# Substitutions in a minibinder against a Chryseobacterium DUF1896 protein

Target, a DUF1896 domain-containing protein from Chryseobacterium: MNKQKPDLSYFALRLKEFLSVSFPEKADDFKFITMRSKLAESAYENAFKEGHSISYCTEVSESILFEELIFSKYDLLFKVICNEFSLVIDDEDIRPLALQMLSECESVFSGYDFNENFEDSSDYDVLYTELTGSIQIWIEDHGLQ

Starting minibinder, 69 residues: MSEEEKRKIVEEAMEQAEEVFEAFADEDPEFVQEFLEDLFRSYVEKHGIEDKYEELVEMLKELKERLGQ

This is the structural model for those sequences.
């Protein structure tokens, strides 16, 4: 069968792949993936039926599919752990710890506005430092003796 | 983790899998099964129940057959 346009499965696989890399906390969120995939597919189909170019249809659907997935808290936590705690955390434990710290540091993250310019802002360095301190405290409270 | 805790996590995954089958009712059921198996991989890893993956896959196959009736 020749598929001329993406279908629901295309969008679902694309979103799952993206989430697995930078938003692993959402990579098993069946409802989130299903809802976004249906919205993106509907937007693509509607734009295609209205006669828009493939490039336009793709852009509209991807904007919906990846909405608000601009800044990865997981990637920042992973970076902090790699940079500051690599001597005490085995390589195989870095990803599980980064996932754990997403929930443990929720209150720290809530104090920031995550826009496309966040990584270039001074708030990035402040957050990095706060996360380092929070992770240190958590490790001390739960570390092996 | 207790077997009781693992059982609850498995049951939640299957509830969500049924919702996905309903949402993807117009899609090829074999595709939906394969997609859900991939989601289950991420799910069991996140929840620390990798030993339950094969059980989830078997439960999913049974769900697919039931919904195909």
């Amino acid at each position: 069968m020749n598929k001329q346009k993406p279908d629901l499965s295309y969008f679902a696989l694309r979103l799952k792949e993206f989430l697995s890399v930078s938003f692993p906390e959402k990579a098993d969120d069946f409802k989130f993936i299903t809802m976004r995939s249906k919205l993106a597919e509907s937007a693509y189909e509607n734009a295609f039926k209205e006669g828009h170019s493939i490039s336009y249809c793709t852009e509209v659907s991807e904007s919906i599919l990846f909405e608000e997935l601009i800044f990865s808290k997981y990637d920042l936590l992973f970076k902090v752990i790699c940079n500051e705690f690599s001597l005490v955390i085995d390589d195989e434990d870095i990803r599980p710890l980064a996932l754990q710290m997403l929930s443990e540091c929720e209150s720290v993250f809530s104090g920031y506005d995550f826009n496309e310019n966040f990584e270039d802002s001074s708030d990035y360095d402040v957050l990095y430092t706060e996360l380092t301190g929070s992770i240190q405290i958590w490790i001390e409270d739960h570390g092996l003796q | 983790m207790s077997e009781e805790e693992k059982r609850k996590i498995v049951e939640e995954a299957m509830e969500q899998a049924e919702e996905v089958f309903e949402a993807f009712a117009d899609e090829d059921p074999e595709f939906v099964q394969e997609f859900l198996e991939d989601l289950f991989r991420s799910y069991v890893e996140k929840h620390g129940i990798e030993d339950k993956y094969e059980e989830l896959v078997e439960m999913l196959k049974e769900l697919k057959e039931r919904l195909g009736q």

The site is mostly helical. The target presents an aromatic ring, F30, and the aliphatic side chains L8, A12 and L13, among charged residues that include D7, K16, D28 and K31. The starting binder meets this surface with its first two helices and the loop between them. Its Q16, V20, L36, L39, F40 and Y43 gather around target F30, while its E19, D38 and K46 form salt bridges.

All structures and effects on binding described here are computed estimates, untested by experiment. Each variant is built from and compared with the baseline, the best design up to that point.

## E27Y/S42P

Binder E27, in the loop, rests on target L8 near the like charge of target D7, and S42 in helix 2 hydrogen-bonds to target K16. Replacing them with tyrosine and proline is predicted to be damaging, and the starting design remains the baseline. The variant cannot be placed reliably on the target. Proline may disrupt helix 2, although its effect cannot be separated from that of the tyrosine.

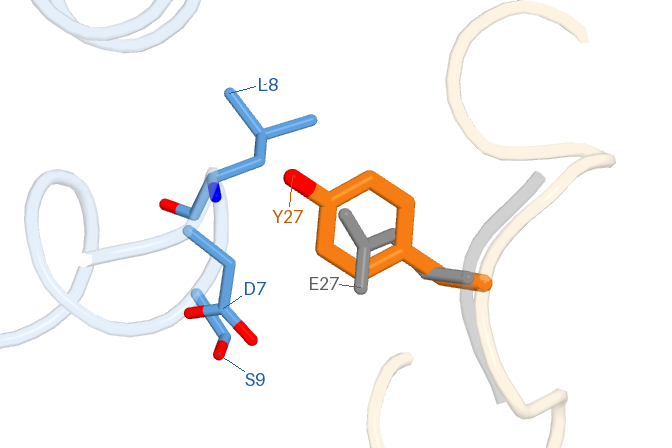
E27Y overlaid on the baseline pose near target D7, L8 and S9, with the old side chain gray, the new one orange and target residues blue. The close-ups each come from a single predicted structure, whose polar contacts are dashed; the description keeps to bonds found in a majority of the models.

## F35V/K46S

In binder helix 2, F35 lies against target A12, and K46 forms a salt bridge with target D28. With both side chains made smaller, computed binding goes up greatly, and this variant becomes the baseline.

The binder shifts on the site. V35 sits against target L8 and S9, while S46 has no persistent partner. Binder Q16 gains a hydrogen bond to the backbone of target F30, F24 reaches target M35, and E27 pairs with target K38. In exchange, F24 and E27 leave target L8, and F31 leaves target S9. Removing the bulky ring may let the helices settle more favorably, but either substitution could contribute.

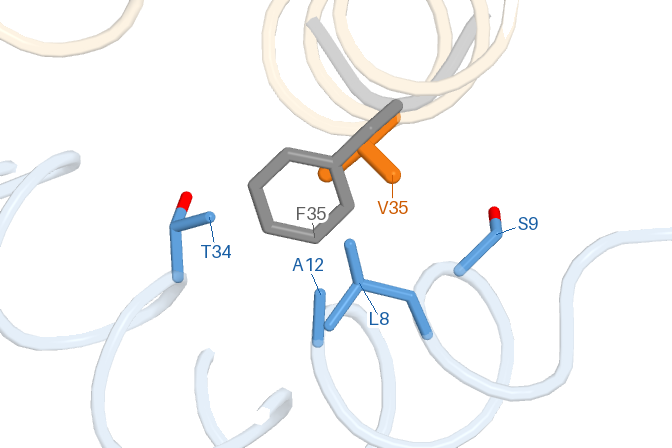
F35V near target L8, S9, A12 and T34, with the old binder overlaid on the new pose.

## E34Y/L36Y

Tyrosines replace two peripheral residues of helix 2: E34, which grazes target S9, and L36, which grazes target F30. The variant is predicted to bind much more weakly and is dropped. Y34 finds no lasting contact, and Y36 lies against target F30 while binder V20 loses its contact with that ring. The added bulk may displace existing packing.

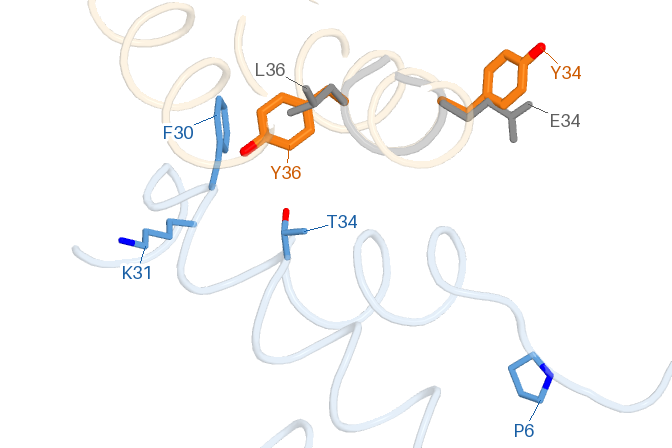
L36Y and E34Y with target P6, F30, K31 and T34.

## F40N/S42D

On helix 2, F40 contacts target F30, and S42 now rests against target K16. The variant with asparagine and aspartate here is inferior by the score, so the baseline stands. D42 forms a salt bridge with target K16 and N40 still touches target F30, but binder E34 approaches the like charge of target D7. A small amide is probably a poorer partner for an aromatic ring, a cost the new ion pair may not repay.

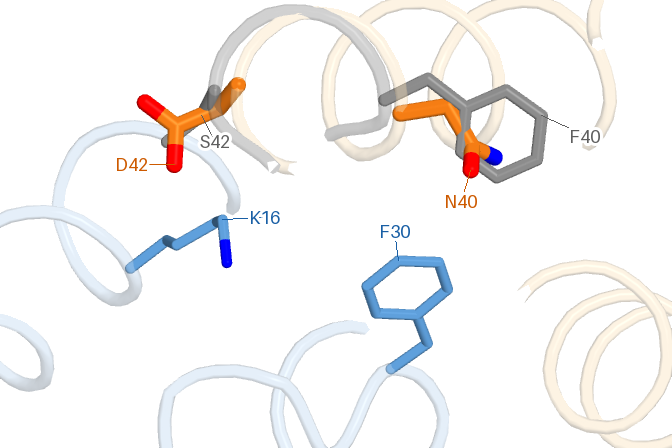
S42D and F40N with target K16 and F30.

## D38E/L39F

In the current pose, D38 of helix 2 hydrogen-bonds to target S9 and touches target L13. Its neighbor L39 fits among target K16, F30 and I33. Enlarging both is predicted to be severely damaging, and neither change is kept. F39 retains the leucine's partners, but E38 has no stable contact, and binder S42 comes away from target K16. The larger side chains may hold this stretch of helix off the surface.

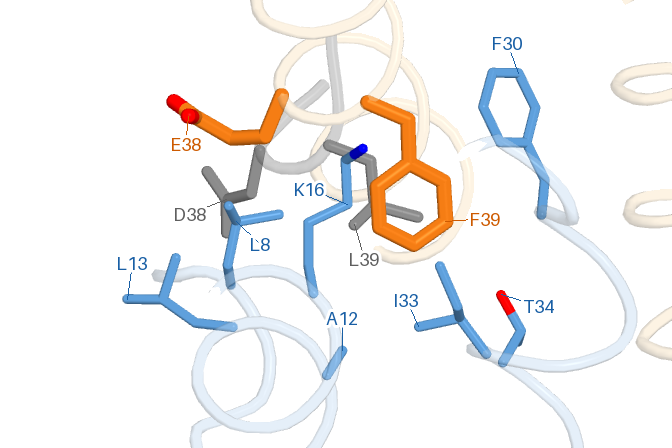
L39F and D38E with target L8, A12, L13, K16, F30, I33 and T34.

## Q16L/L39H

Leucine replaces Q16 of helix 1, which touches target F30 and hydrogen-bonds to its backbone. Histidine replaces L39 among target K16, F30 and I33. Computed binding goes down sharply, and the baseline is retained. No dependable pose emerges, but both changes are plausible causes: a leucine side chain cannot make the hydrogen bond, and histidine brings a polar ring into largely nonpolar packing.

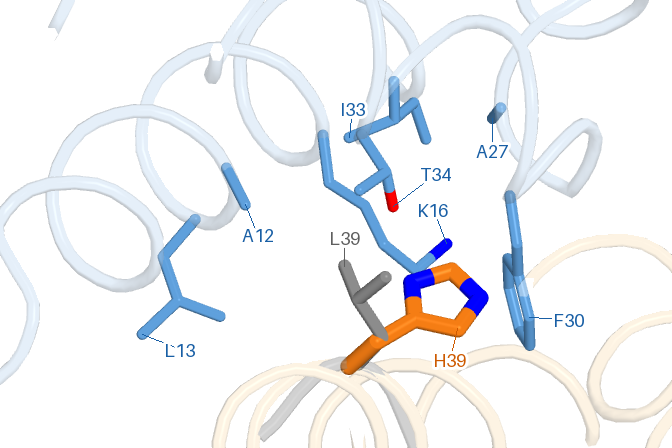
L39H overlaid on the baseline pose, with target residues including K16, F30 and I33.

## L39F

Here phenylalanine alone replaces the leucine lying against target K16, F30 and I33. The variant is far inferior by the score and is set aside. Its placement is uncertain, yet it shows that L39F is harmful in the model even without D38E. Since both side chains are hydrophobic, size or shape probably matters at this position.

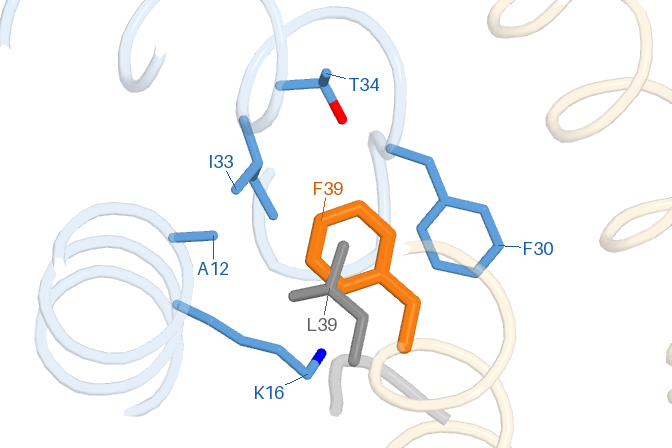
L39F with target A12, K16, F30, I33 and T34.

## F24M/D51E

Binder F24, in the loop, lies across target T34, M35 and K38, whereas D51 in helix 3 has no regular contact with the target. With methionine and glutamate in their places, the variant is predicted to bind more tightly and becomes the baseline.

M24 only brushes target L8, T34, M35 and K38, and E51 stays out of the interface. Nearby, binder D26 gains a salt bridge to target K38, and E27 packs against the same lysine. Flexible methionine may help the loop fit around that charge, although the two substitutions are not tested separately.

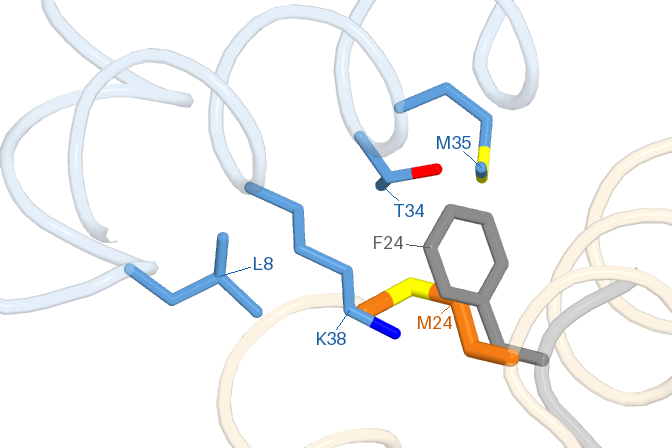
F24M with target L8, T34, M35 and K38.

## L36Q/D38E

Glutamine replaces binder L36, at the edge of target F30, and glutamate replaces D38, the partner of target S9 and L13. The pair is predicted to be strongly damaging and is discarded. The model offers no trustworthy contacts. Both variants containing D38E fare badly, which suggests that the shorter aspartate fits better, but each carries a second substitution that could be responsible.

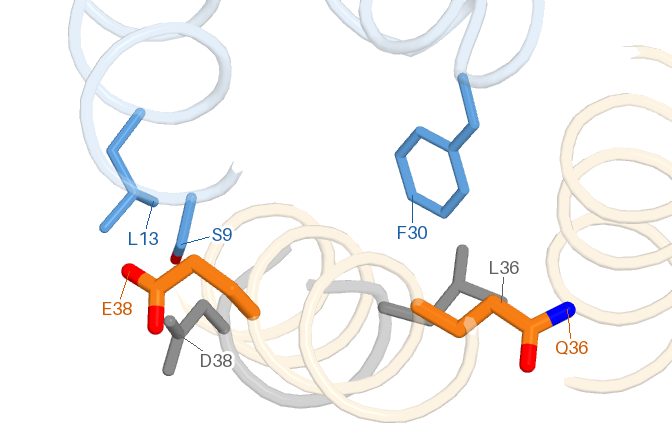
D38E and L36Q overlaid on the baseline pose near target S9, L13 and F30.

## L39R

Binder L39, which touches target A12, K16, F30 and I33 in this baseline, becomes arginine. Computed binding goes down steeply, so leucine stays. The bound arrangement is unresolved. A long, positively charged side chain probably fits poorly among these nonpolar groups, and it may also repel target K16.

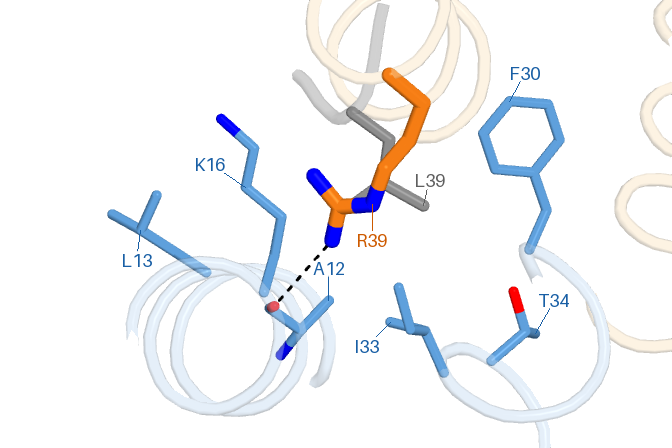
L39R with target A12, L13, K16, F30, I33 and T34.

## V20W/D26S

V20 of helix 1 sits against target F30 and T34, and D26 of the loop pairs with target K38. With tryptophan and serine at these positions, the variant is predicted to bind far more weakly and is not retained. It has no well-defined pose. Tryptophan may be too large for the space valine occupies, while serine gives up the attraction to the lysine.

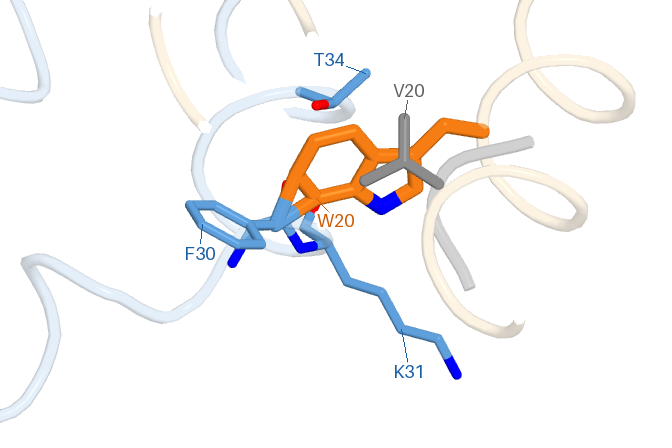
V20W with target F30, K31 and T34.

## F31R

Binder F31, early in helix 2, has no consistent target contact in the baseline. Changing it to arginine is predicted to be advantageous, and the substitution is carried forward. R31 forms a salt bridge with target E41. Binder Q16 also gains a hydrogen bond to the backbone of target D28, while E27 loses its packing against target K38. The likely benefit is that a long, positive side chain engages an acidic residue that phenylalanine leaves unused.

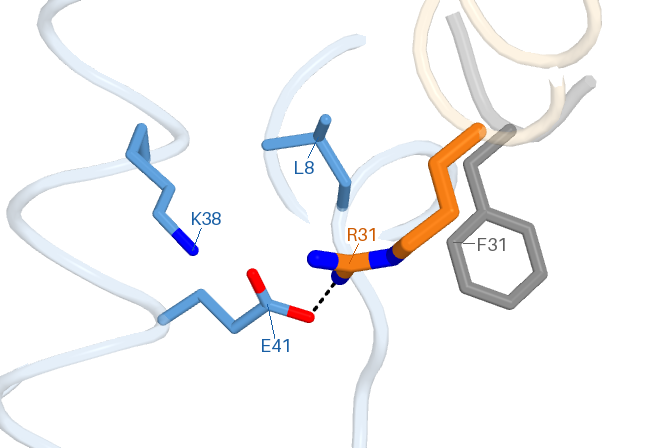
F31R with target L8, K38 and E41.

## E34S

E34 of helix 2 lies close to target D7, which is also negatively charged. Serine is predicted to be tolerated here, with essentially no change, so the baseline keeps glutamate. S34 makes only glancing contact with target S9. The apparent repulsion probably costs little, perhaps because water screens the charges.

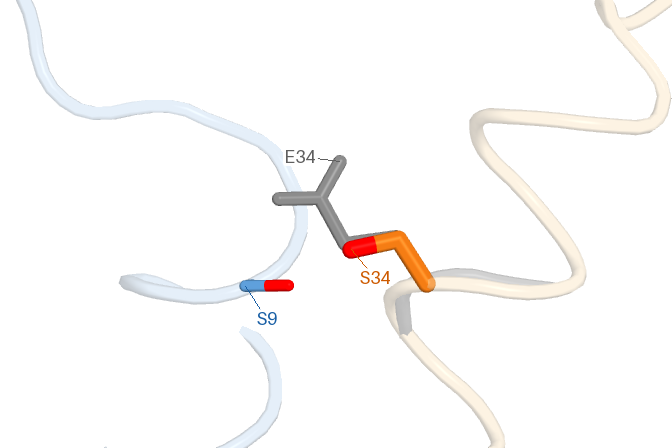
E34S with target S9.

## V20H

Histidine replaces binder V20, which now contacts target F30, K31 and T34. This variant is much inferior by the score, and valine is kept. H20 packs against target F30 and T34 and hydrogen-bonds to the threonine, but binder Q16 loses its hydrogen bonds to the backbone of target D28 and F30. The larger residue seems to gain its own interaction at the expense of its neighbor one helical turn away.

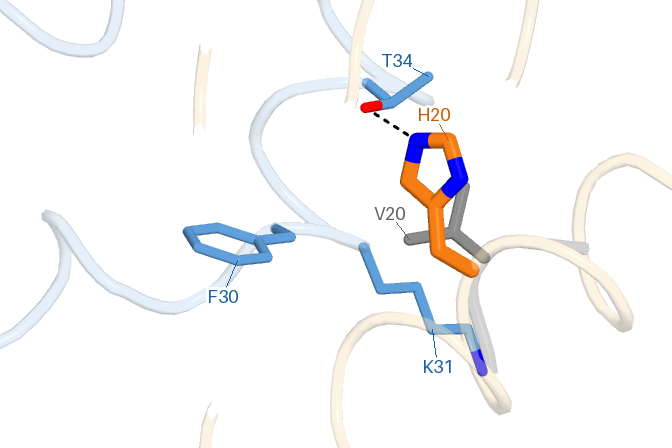
V20H with target F30, K31 and T34.

## A13M/R31K

A13 of helix 1 is just within reach of target F30, and binder R31 pairs with target E41. With methionine and lysine substituted, computed binding is about level, and the baseline is unchanged. M13 packs against target F30, while the binder's new K31 preserves the salt bridge and touches target L8. Either positive residue appears to serve at position 31, although opposing effects of the two substitutions cannot be excluded.

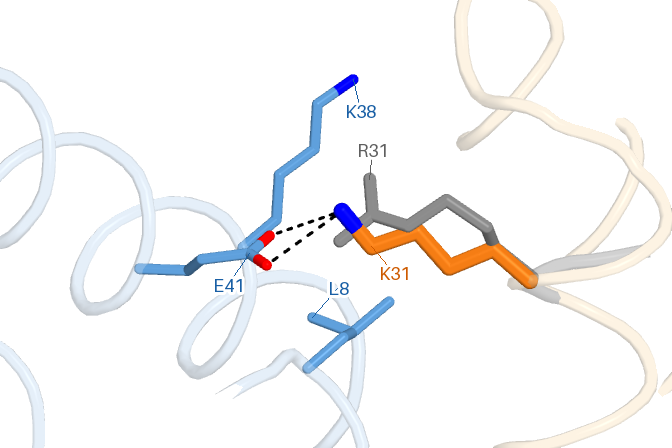
R31K with target L8, K38 and E41.

## Q16R/V20Q

On helix 1, Q16 hydrogen-bonds to the backbone of target D28 and F30, and V20 meets target F30, K31 and T34. Introducing arginine and glutamine is predicted to be highly damaging, and both are rejected. The model cannot settle on a placement. Arginine may not reproduce the original hydrogen-bond geometry, and glutamine, like the other replacements at position 20, is larger than valine.

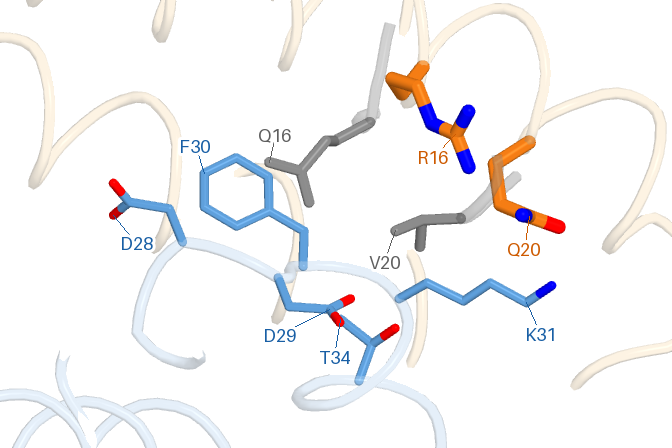
Q16R and V20Q overlaid on the baseline pose near target D28, D29, F30, K31 and T34.

## A23M/L39P

Methionine replaces A23 of helix 1, which rests on target K31 and M35, and proline replaces L39 beside target K16, F30 and I33. Computed binding goes down by a wide margin, leaving the baseline in place. There is no reliable pose to interpret. Proline would be expected both to remove the leucine's packing and to distort helix 2, so little can be concluded about A23M.

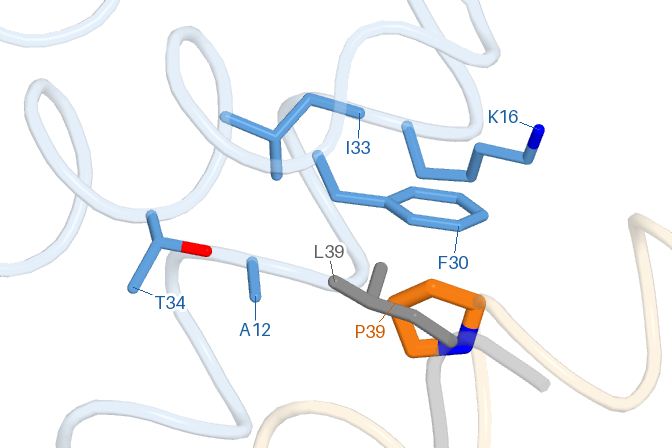
L39P with target A12, K16, F30, I33 and T34.

## R31F/R41K

Binder R31, the partner of target E41, returns to phenylalanine. Binder R41, a helix 2 residue with no sustained target contact, becomes lysine. The variant is predicted to bind more weakly and is not adopted. F31 touches target L8 but cannot form the salt bridge, and K41 remains unengaged. Binder Q16 loses its bond to the backbone of target D28, and M24 loses contact with target K38. This near reversal of F31R supports the value of a positive charge at position 31.

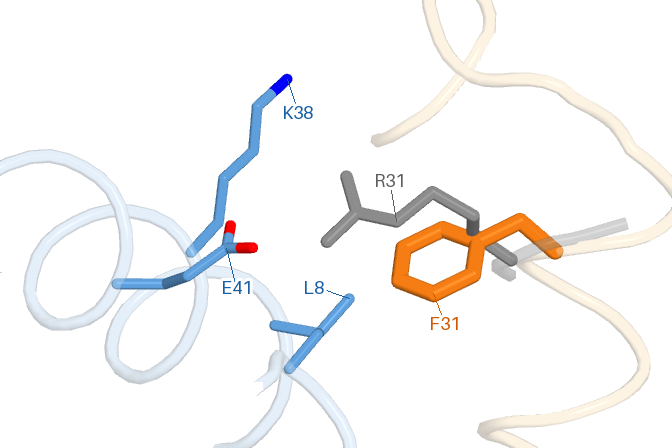
R31F with target L8, K38 and E41.

## L36E/S42D

Acidic residues replace binder L36, which skims target F30, and S42, which lies against target K16. The result is far inferior by the score, and the baseline holds. No credible pose is available to explain it. The added charges may destabilize an already acidic helix 2, or glutamate may be unsuitable beside the target's aromatic ring.

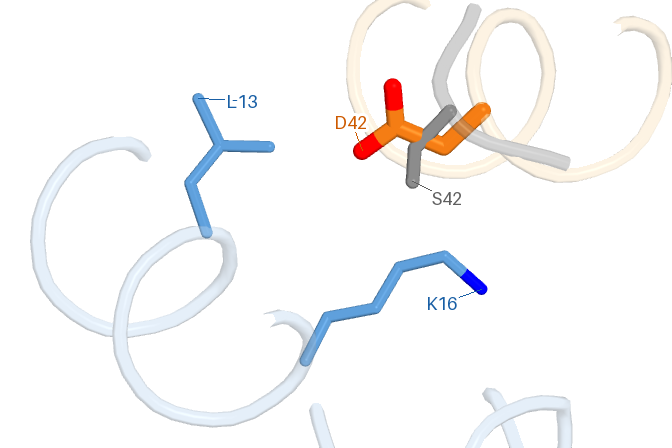
S42D with target L13 and K16.

## The resulting design

The best design overall is the baseline established by F31R. It carries F24M/F31R/F35V/K46S/D51E and is predicted to bind much more tightly than the starting design, with a confidently modeled interface.

Final sequence: MSEEEKRKIVEEAMEQAEEVFEAMADEDPERVQEVLEDLFRSYVESHGIEEKYEELVEMLKELKERLGQ

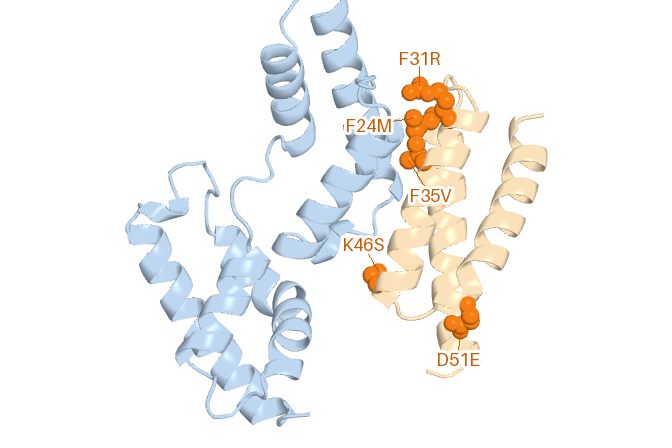
The final complex, with the target pale blue, the binder pale orange and side chains that differ from the start shown as orange spheres.

## What this target wants from a binder

The predictions favor closely fitted packing around target F30, supplied by binder Q16, V20, L39, F40 and Y43. The clearest preferences are for leucine at 39 and compact valine at 20, where single substitutions cause large losses in computed binding. Glutamine at 16 adds hydrogen bonds to the target backbone. The aromatic residue at 40 and leucine at 36 also appear worth keeping, though they and Q16 are changed only in pairs.

Around this center, the favored design places valine at 35 against target L8, alanine at 23 against target K31 and M35, and methionine at 24 against target T34 and K38. Both V35 and M24 replace phenylalanines, each alongside another substitution. Polar contacts complete the interface: a positive side chain at 31 for target E41, an acidic loop residue such as E27 for target K38, aspartate at 38 for target S9, and H47 for target D28. Small S42 rests against target K16.

The predictions argue against larger or more polar residues at 20, aromatic or positively charged ones at 39, and probably proline within helix 2. They also caution against judging a substitution by its own new contacts, since an added salt bridge or hydrogen bond can accompany weaker computed binding overall.